# Reshaping an antibody against a TfoX N-terminal domain

The surface this antibody covers is a patch of beta strands and loops on a TfoX N-terminal domain-containing protein from the Terrabacteria group. It mixes oily and aromatic side chains with charged ones, and takes in an arginine-rich tail. Nothing here comes from an assay: structures and binding effects alike are a model's predictions.

Target sequence: MELQALRQHLEEAAEQAAPGVPLSFRAMFGGLAAYAYGQVFASLSDVGLALKLPAQAQAALLEEAGAKRLQYDPGSPPSKQYVVVPEGFLARPEALAPWVKASLEHVAGLPPKARRR

Starting antibody Fv: VH: QVQLVQSGAEVKKPGSSVKVSCKASGGTLRRNAISWVRQAPGQGLEWMGWILPFKGTTNYAQKFQGRVIITADESSNTAYMELNSLKSEDTAVYYCAKNRESDDDDGLLPFPDGFDIWGQGTMVTVSS VL: DIVLTQTPLSLPVSLGDQASISCRSSQSFQDPTGDDLLHWYLQKPGQSPKLLIYKASDRASGVPDRFSGSGSGTDFTLKISRVEAEDLGVYFCSQEDDEEITTFGAGTKLELK

This is the structural model for those sequences.
Amino acid sequence: MELQALRQHLEEAAEQAAPGVPLSFRAMFGGLAAYAYGQVFASLSDVGLALKLPAQAQAALLEEAGAKRLQYDPGSPPSKQYVVVPEGFLARPEALAPWVKASLEHVAGLPPKARRR
Amino acid sequence: QVQLVQSGAEVKKPGSSVKVSCKASGGTLRRNAISWVRQAPGQGLEWMGWILPFKGTTNYAQKFQGRVIITADESSNTAYMELNSLKSEDTAVYYCAKNRESDDDDGLLPFPDGFDIWGQGTMVTVSS
Amino acid sequence: DIVLTQTPLSLPVSLGDQASISCRSSQSFQDPTGDDLLHWYLQKPGQSPKLLIYKASDRASGVPDRFSGSGSGTDFTLKISRVEAEDLGVYFCSQEDDEEITTFGAGTKLELK
């Protein structure tokens, strides 16, 4: 799926899940990273849309057919924090939004990254 | 850790082309961008562009647009930089370099956060 | 276009001195967390550059703690608390922009008096 389509689906689900929460995006090699509350919460790439989730939500999402831990290439360890959503969720806001909400709530509770000076 | 090994020094005439290779060993290029950076004698560093080897996607500095071609062969774990229409001011050491992996989110997100691995450099001399 | 201005261009020192090198950017680039995308390198004579500091203040692996980076926005400083012979060479700052384009400063040569 194209990056712009992934971004549009994420934005639609985030508006349903947490209306008015501003999202920002940073280019990374091969994709985009999505931010809310000054924290990265999603990865958009040719691997799909992956959400940063607390451990219990990771386990729940991984039970869905087509979900997998984020792994950009087979030589790298799978992510301990990010789960790729099933592709069938992307165009269905009612399927995607609960997981986006869980991700947004998770990162809203993280401490701000300390700036090093 | 990945090491980057470059092809040997070259002497070229004005108007010709050069193609420098950069082979990764001790790992793969994977999703990391490979950048090319040059340094004229006694001068500073000048970024030329990067490639994503797994996609073949490139980004070139405006100064080199139309003269530089950066490619990669994922099967041989090698990136290449070709500079065309050489002039005497293209005399420089040419480096390939790899971005460090981000320290955000278990180190998986491929952000362009500085160059932590550099090739040994390739001297290209352009003279009549 | 981004311009990185390093000062001084040449910094003569004695071994054991404290050294301070400035990098001023024409434009600020931060990631969405507020981290500055400004890095420091050392190039020793006859060698490739080596990363010292990334994102303004984070030391790269194996870099001694006598090296420290500071600053934010457009003004950045690299400090060496006690200069050793292995620290001699040319220091470059670099910055990447929102299109993943890298710019380097002109360099500061750290050399013996």

Numbering runs sequentially along each chain, with no antibody scheme, and binder residues are labelled heavy or light. Each mutant is made from the template, the best design so far, and compared with it.

## Heavy D105E + light T33N + light S57P

This triple mutant ranks about level with the template. Heavy Glu105 in CDR-H3 keeps the aspartate's salt bridge to target Lys52, but loses its hydrogen bond and packing with target Tyr82. Light Asn33 only grazes target Tyr35, where threonine rested, while light Pro57 settles against target Arg115. Gains and losses may cancel.

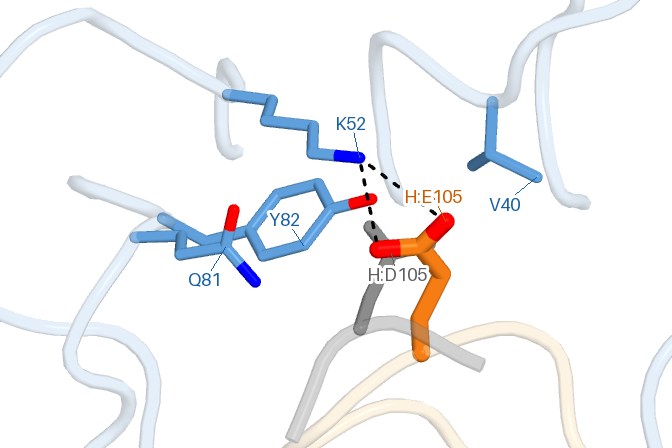
Heavy D105E near target Lys52 and Tyr82, with the old side chain gray, the new one orange and target residues blue. Only one of the repeated predictions is pictured each time, with dashes for its possible hydrogen bonds; some don't hold up in repeat predictions, and the text doesn't count them.

## Light L37M

Light L37M leaves predicted binding essentially unchanged. Leucine at this CDR-L1 position hardly reaches target Arg26, whereas the flexible methionine lies against it. Light Glu100 also gains a hydrogen bond to the backbone of target Met28, but the additions bring no clear benefit.

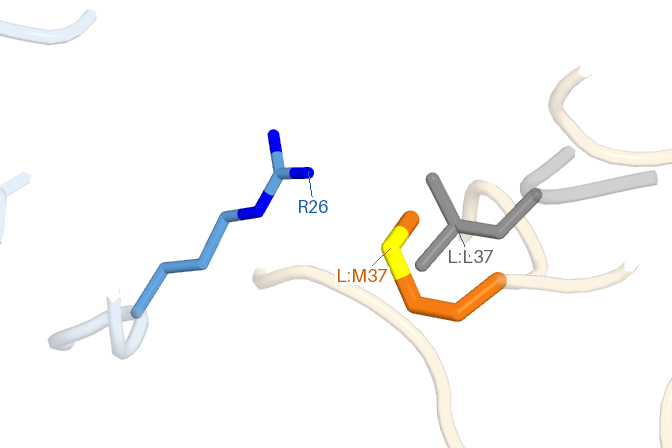
Light L37M beside target Arg26.

## Light G34M

With light G34M, the modelled interaction holds steady. Neither glycine nor methionine makes a lasting target contact from this spot in CDR-L1, so the added bulk apparently has nothing to grip.

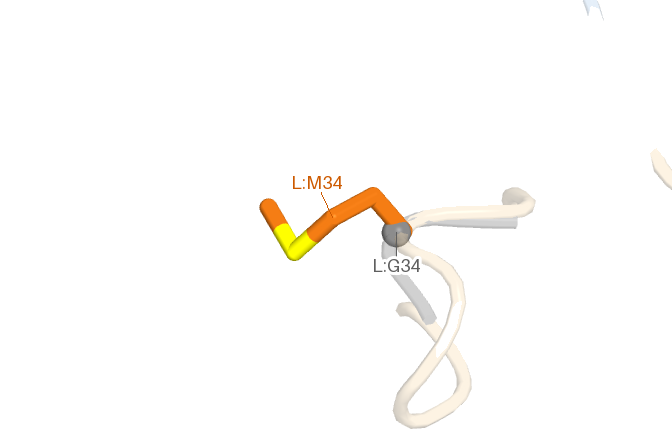
Light G34M, with the old binder overlaid on the new pose and no target residue near enough to draw.

## Heavy D104P + heavy P110L

These CDR-H3 changes are predicted to impair binding. Heavy Pro104 gives up the aspartate's salt bridge to target Lys113, and neighbouring heavy Asp105 loses its polar links to target Lys52 and Tyr82. Heavy Leu110 holds on to target Phe29 but leaves target Met28. Relocating a rigid proline may distort the loop, though neither change is tested alone.

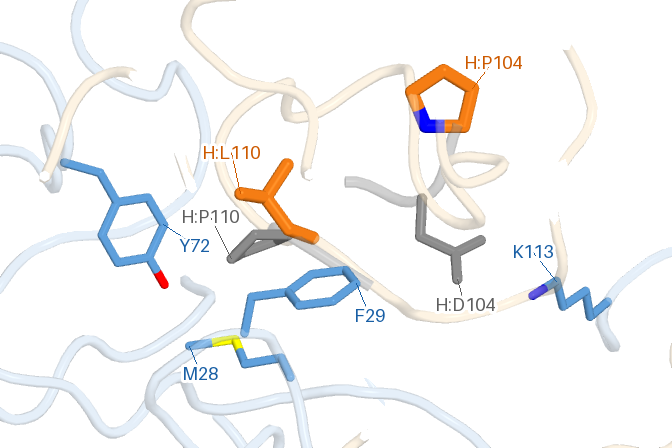
Heavy P110L and D104P with target Met28, Phe29, Tyr72 and Lys113.

## Heavy L109Y + heavy P110F

Two new aromatics in CDR-H3 make little difference to the ranking. Heavy Tyr109 keeps leucine's contact with target Tyr72 and trades target Met28 for Phe29. Heavy Phe110 merely brushes the target, without proline's backbone hydrogen bond to target Phe29. Light Glu100 picks up a bond to that backbone, which may compensate.

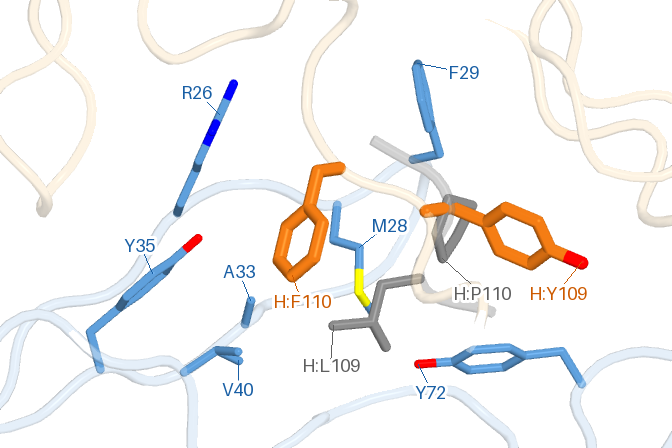
Heavy L109Y and P110F with target Met28, Phe29 and Tyr72.

## Heavy L109E

Heavy L109E comes out behind in the prediction. Glutamate abandons leucine's partners, target Met28 and Tyr72, to touch target Val40 and pair with target Lys113. Elsewhere, heavy Asp113 loses its salt bridge to target Arg26, and heavy Asp105 its hydrogen bond to target Tyr82. A new charge pair seems a poor exchange for a large, mostly nonpolar side chain here.

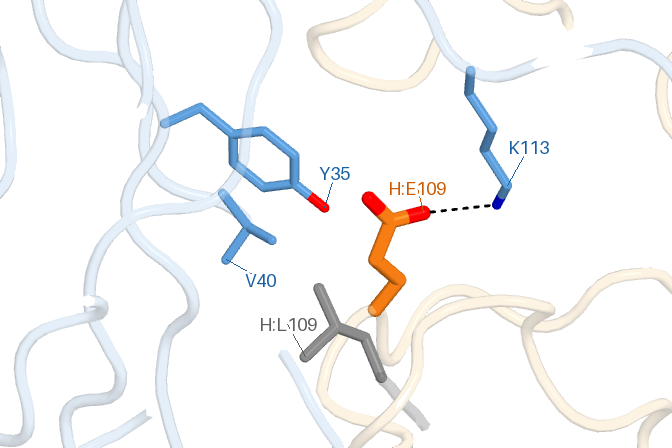
Heavy L109E with target Tyr35, Val40 and Lys113, the old binder overlaid on the new pose.

## Light L37P

Light L37P ranks neither better nor worse. Proline, like leucine, only skims target Arg26, although heavy Leu109 now reaches target Tyr82. With methionine also tolerated, this position appears to contribute little.

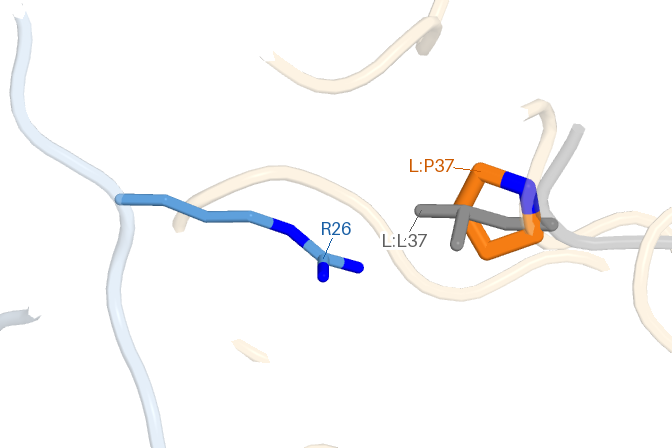
Light L37P beside target Arg26.

## Heavy P110R + heavy F111Y + light P32V

The modelled interaction gets weaker with this trio. Heavy Tyr111 preserves phenylalanine's packing on target Arg26, Met28 and Ala33, and adds a hydrogen bond to target Tyr35. However, heavy Arg110 loses target Met28, and light Val32 loses target Arg26. Lost packing or an extra positive charge facing a basic surface could be responsible, but the effects cannot be separated.

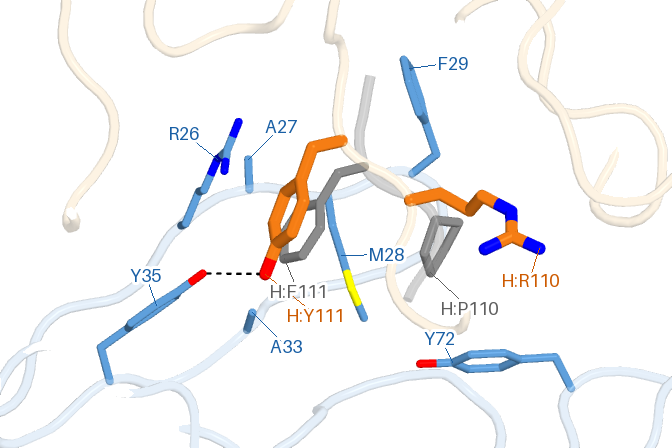
Heavy F111Y and P110R with target Arg26, Met28, Phe29 and Tyr35.

## Heavy K55G + heavy L108N + heavy L109A

This mutant ranks far worse. Its pose is too uncertain for new contacts to be read. In the template, heavy Leu108 rests on target Ser79 and heavy Leu109 on target Met28 and Tyr72, while heavy Lys55 has no stable partner. Stripping both leucines of their nonpolar bulk is a plausible cause.

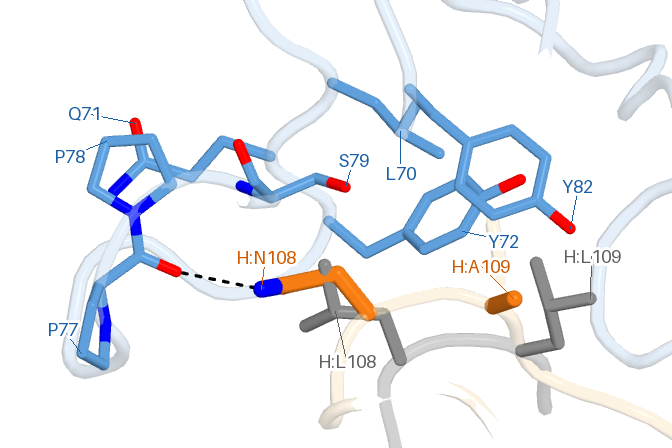
Heavy L108N and L109A near target Leu70, Tyr72, Ser79 and Tyr82.

## Heavy R31H + heavy F111D + light Q30F

Together, these changes are predicted to diminish binding. No reliable pose emerges, so only the old contacts offer clues. Heavy Arg31 pairs with target Asp46 and lies on target Tyr72, while light Gln30 has no steady contact. Heavy Phe111 covers target Arg26, Met28 and Ala33, a largely nonpolar seat that probably suits aspartate poorly.

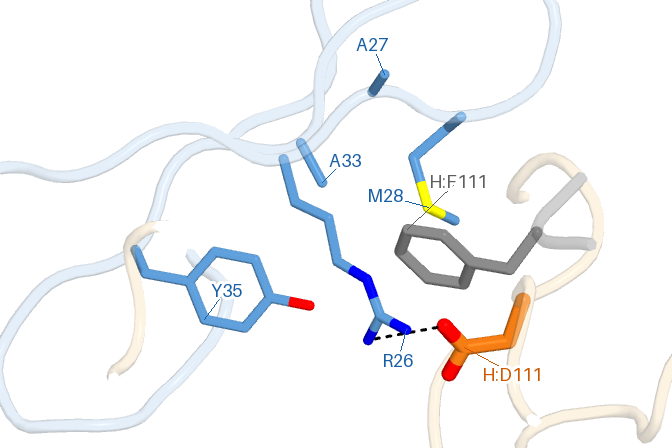
Heavy F111D with target Arg26, Met28 and Ala33.

## Heavy F54Q

The prediction for heavy F54Q roughly matches the template's. Phenylalanine at this CDR-H2 position makes only glancing contact with target Gly30 and Asp46, and glutamine is just as loosely placed by target Asp73. There seems to be little to lose in this pose.

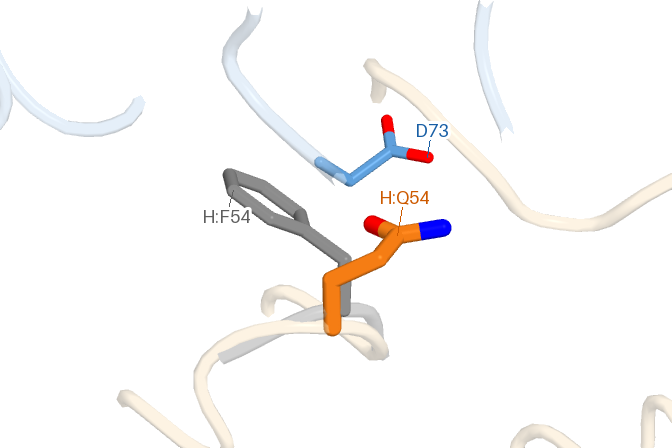
Heavy F54Q near target Asp73, with the old binder overlaid on the new pose.

## Heavy P110H

Heavy P110H comes out ahead in the prediction and becomes the template. Histidine stays against target Phe29 but gives up proline's packing on target Met28 and its backbone hydrogen bond. Light Glu100 gains a bond to the backbone of target Phe29, but that also occurs in mutants that fail to improve. The contacts do not explain this gain.

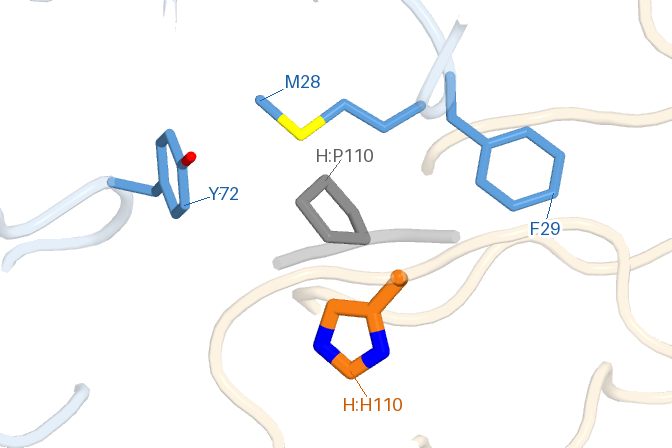
Heavy P110H with target Met28, Phe29 and Tyr72.

## Heavy R30K + heavy D113Y + light G34E

This combination ranks worse than the new template. Heavy Lys30 keeps arginine's charge but loses its salt bridge to target Asp73. Heavy Tyr113 cannot replace aspartate's pairing with target Arg26, and light Asp31 lets go of that arginine too. Light Glu34 finds no steady partner. The broken salt bridges are the likeliest explanation.

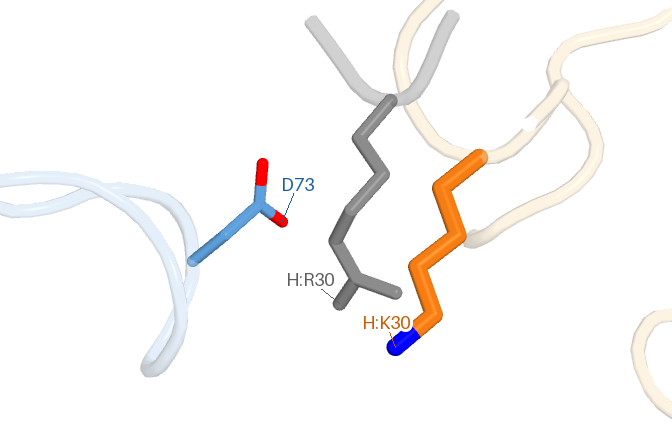
Heavy R30K near target Asp73.

## Light D31R + light S57T

With this pair, the modelled interaction gets much weaker. Light Asp31 forms a salt bridge with target Arg26, whereas light Arg31 only brushes target Tyr35. Heavy Asp113 also loses its bridge to target Arg26. Since light Thr57 sits against target Arg116 just as serine does, suspicion falls on the charge reversal.

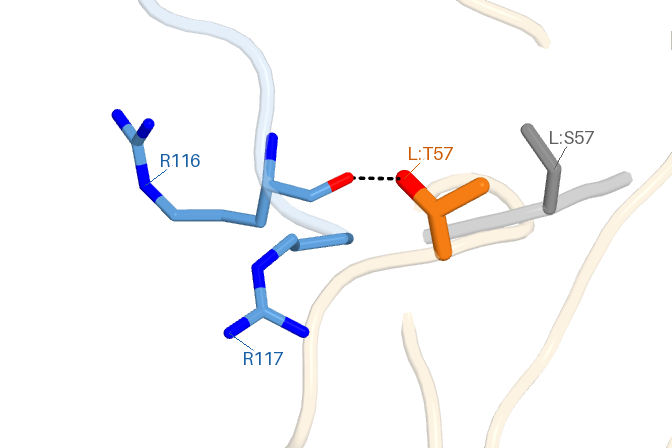
Light S57T beside target Arg116 and Arg117.

## Heavy D104Y + light F29Y

These two tyrosines are predicted to boost binding, and both carry forward into the template. Heavy Tyr104 exchanges aspartate's salt bridge to target Lys113 for packing on target Val40, suggesting that this charge pair is dispensable. Light position 29 has no steady target contact before or after, though light Glu100 gains a hydrogen bond to the backbone of target Met28. Either change could be contributing.

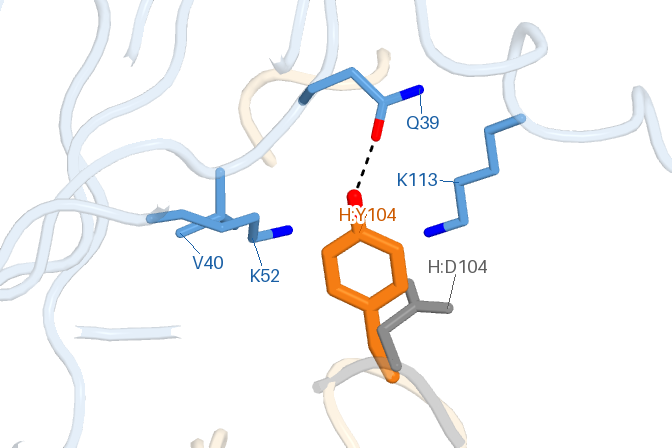
Heavy D104Y among target Gln39, Val40, Lys52 and Lys113.

## Heavy W50F + heavy Y104F + light E100W

This mutant falls far behind in the prediction. Heavy Phe50 loses the larger tryptophan's contact with target Phe29. Light Trp100 also leaves that ring and lacks glutamate's hydrogen bonds to the backbone of target Met28 and Phe29. Heavy Phe104 shifts from target Val40 to Lys113. Loosening the hold on target Phe29 from both chains probably accounts for much of the drop.

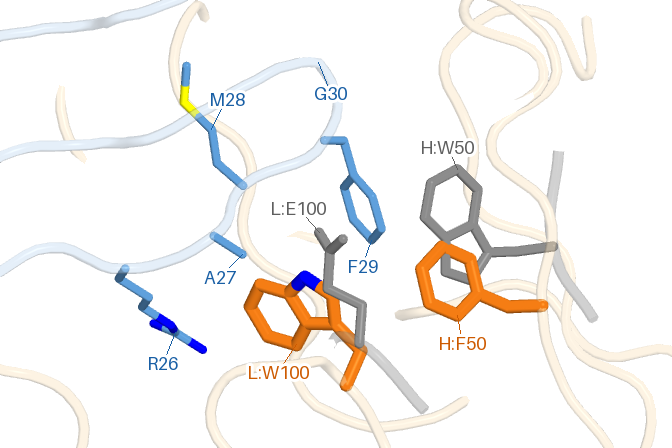
Light E100W and heavy W50F around target Ala27, Met28 and Phe29.

## Heavy N32Y + heavy H110P + heavy D113E

These changes are predicted to improve binding, and all are kept. Heavy Pro110 restores the backbone hydrogen bond to target Phe29, and the longer heavy Glu113 keeps the salt bridge to target Arg26. Heavy Tyr32, like asparagine, has no steady target contact.

Nearby, heavy Asn99 meets target Phe29 and heavy Pro112 hydrogen-bonds through its backbone to target Arg26, while heavy Tyr104 leaves target Val40. CDR-H3 may be better seated overall. Because histidine alone outranks proline in the starting design, the reversion cannot simply take the credit.

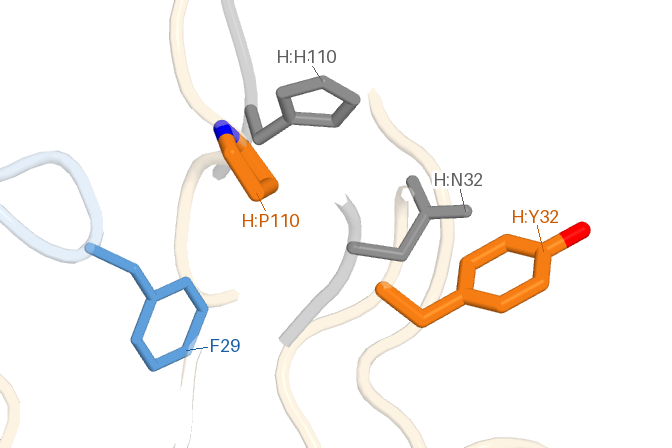
Heavy H110P and N32Y with target Phe29.

## The resulting design

The best design carries heavy N32Y + heavy D104Y + heavy D113E + light F29Y. It ranks far better than the start, and its interface is predicted with confidence.

Final sequence: VH: QVQLVQSGAEVKKPGSSVKVSCKASGGTLRRYAISWVRQAPGQGLEWMGWILPFKGTTNYAQKFQGRVIITADESSNTAYMELNSLKSEDTAVYYCAKNRESDYDDGLLPFPEGFDIWGQGTMVTVSS VL: DIVLTQTPLSLPVSLGDQASISCRSSQSYQDPTGDDLLHWYLQKPGQSPKLLIYKASDRASGVPDRFSGSGSGTDFTLKISRVEAEDLGVYFCSQEDDEEITTFGAGTKLELK

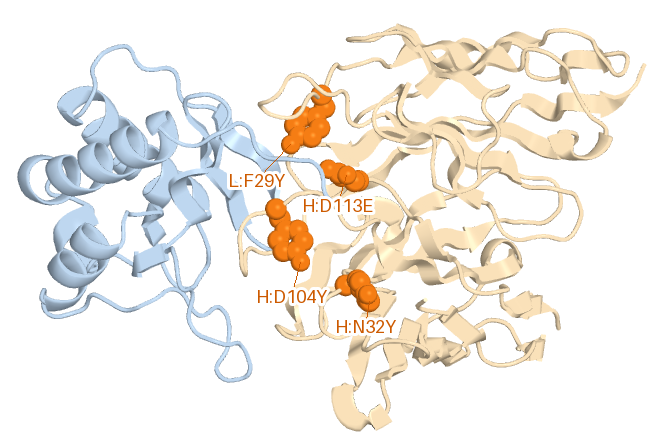
The final complex, with the target pale blue, the binder pale orange and side chains that differ from the start as orange spheres.

## What this target wants from a binder

The predictions favor a close wrap around target Phe29, supplied by heavy Ala33, Trp50, Leu52, Asn99, Pro110 and Pro112 together with light Glu100. Around target Met28, they favor large nonpolar or aromatic side chains at heavy 108, 109 and 111. Heavy 110 works with proline or histidine, depending on context.

Charge appears to matter by location. Target Arg26 is best met by acids at light 31 and heavy 113, and target Lys52 by an acid at heavy 105. The basic tail pairs with heavy Glu101 and light Asp58, while target Asp73 and Asp46 pair with heavy Arg30 and Lys55. Heavy 104 can give up its acid for tyrosine, and light 34, light 37 and heavy 54 tolerate their single changes.

The predictions argue against acids at heavy 109 or 111, a positive charge at light 31, shrinking the CDR-H3 leucines, and replacing heavy Trp50 and light Glu100 together. Of these warnings, only the one about an acid at heavy 109 rests on an isolated change.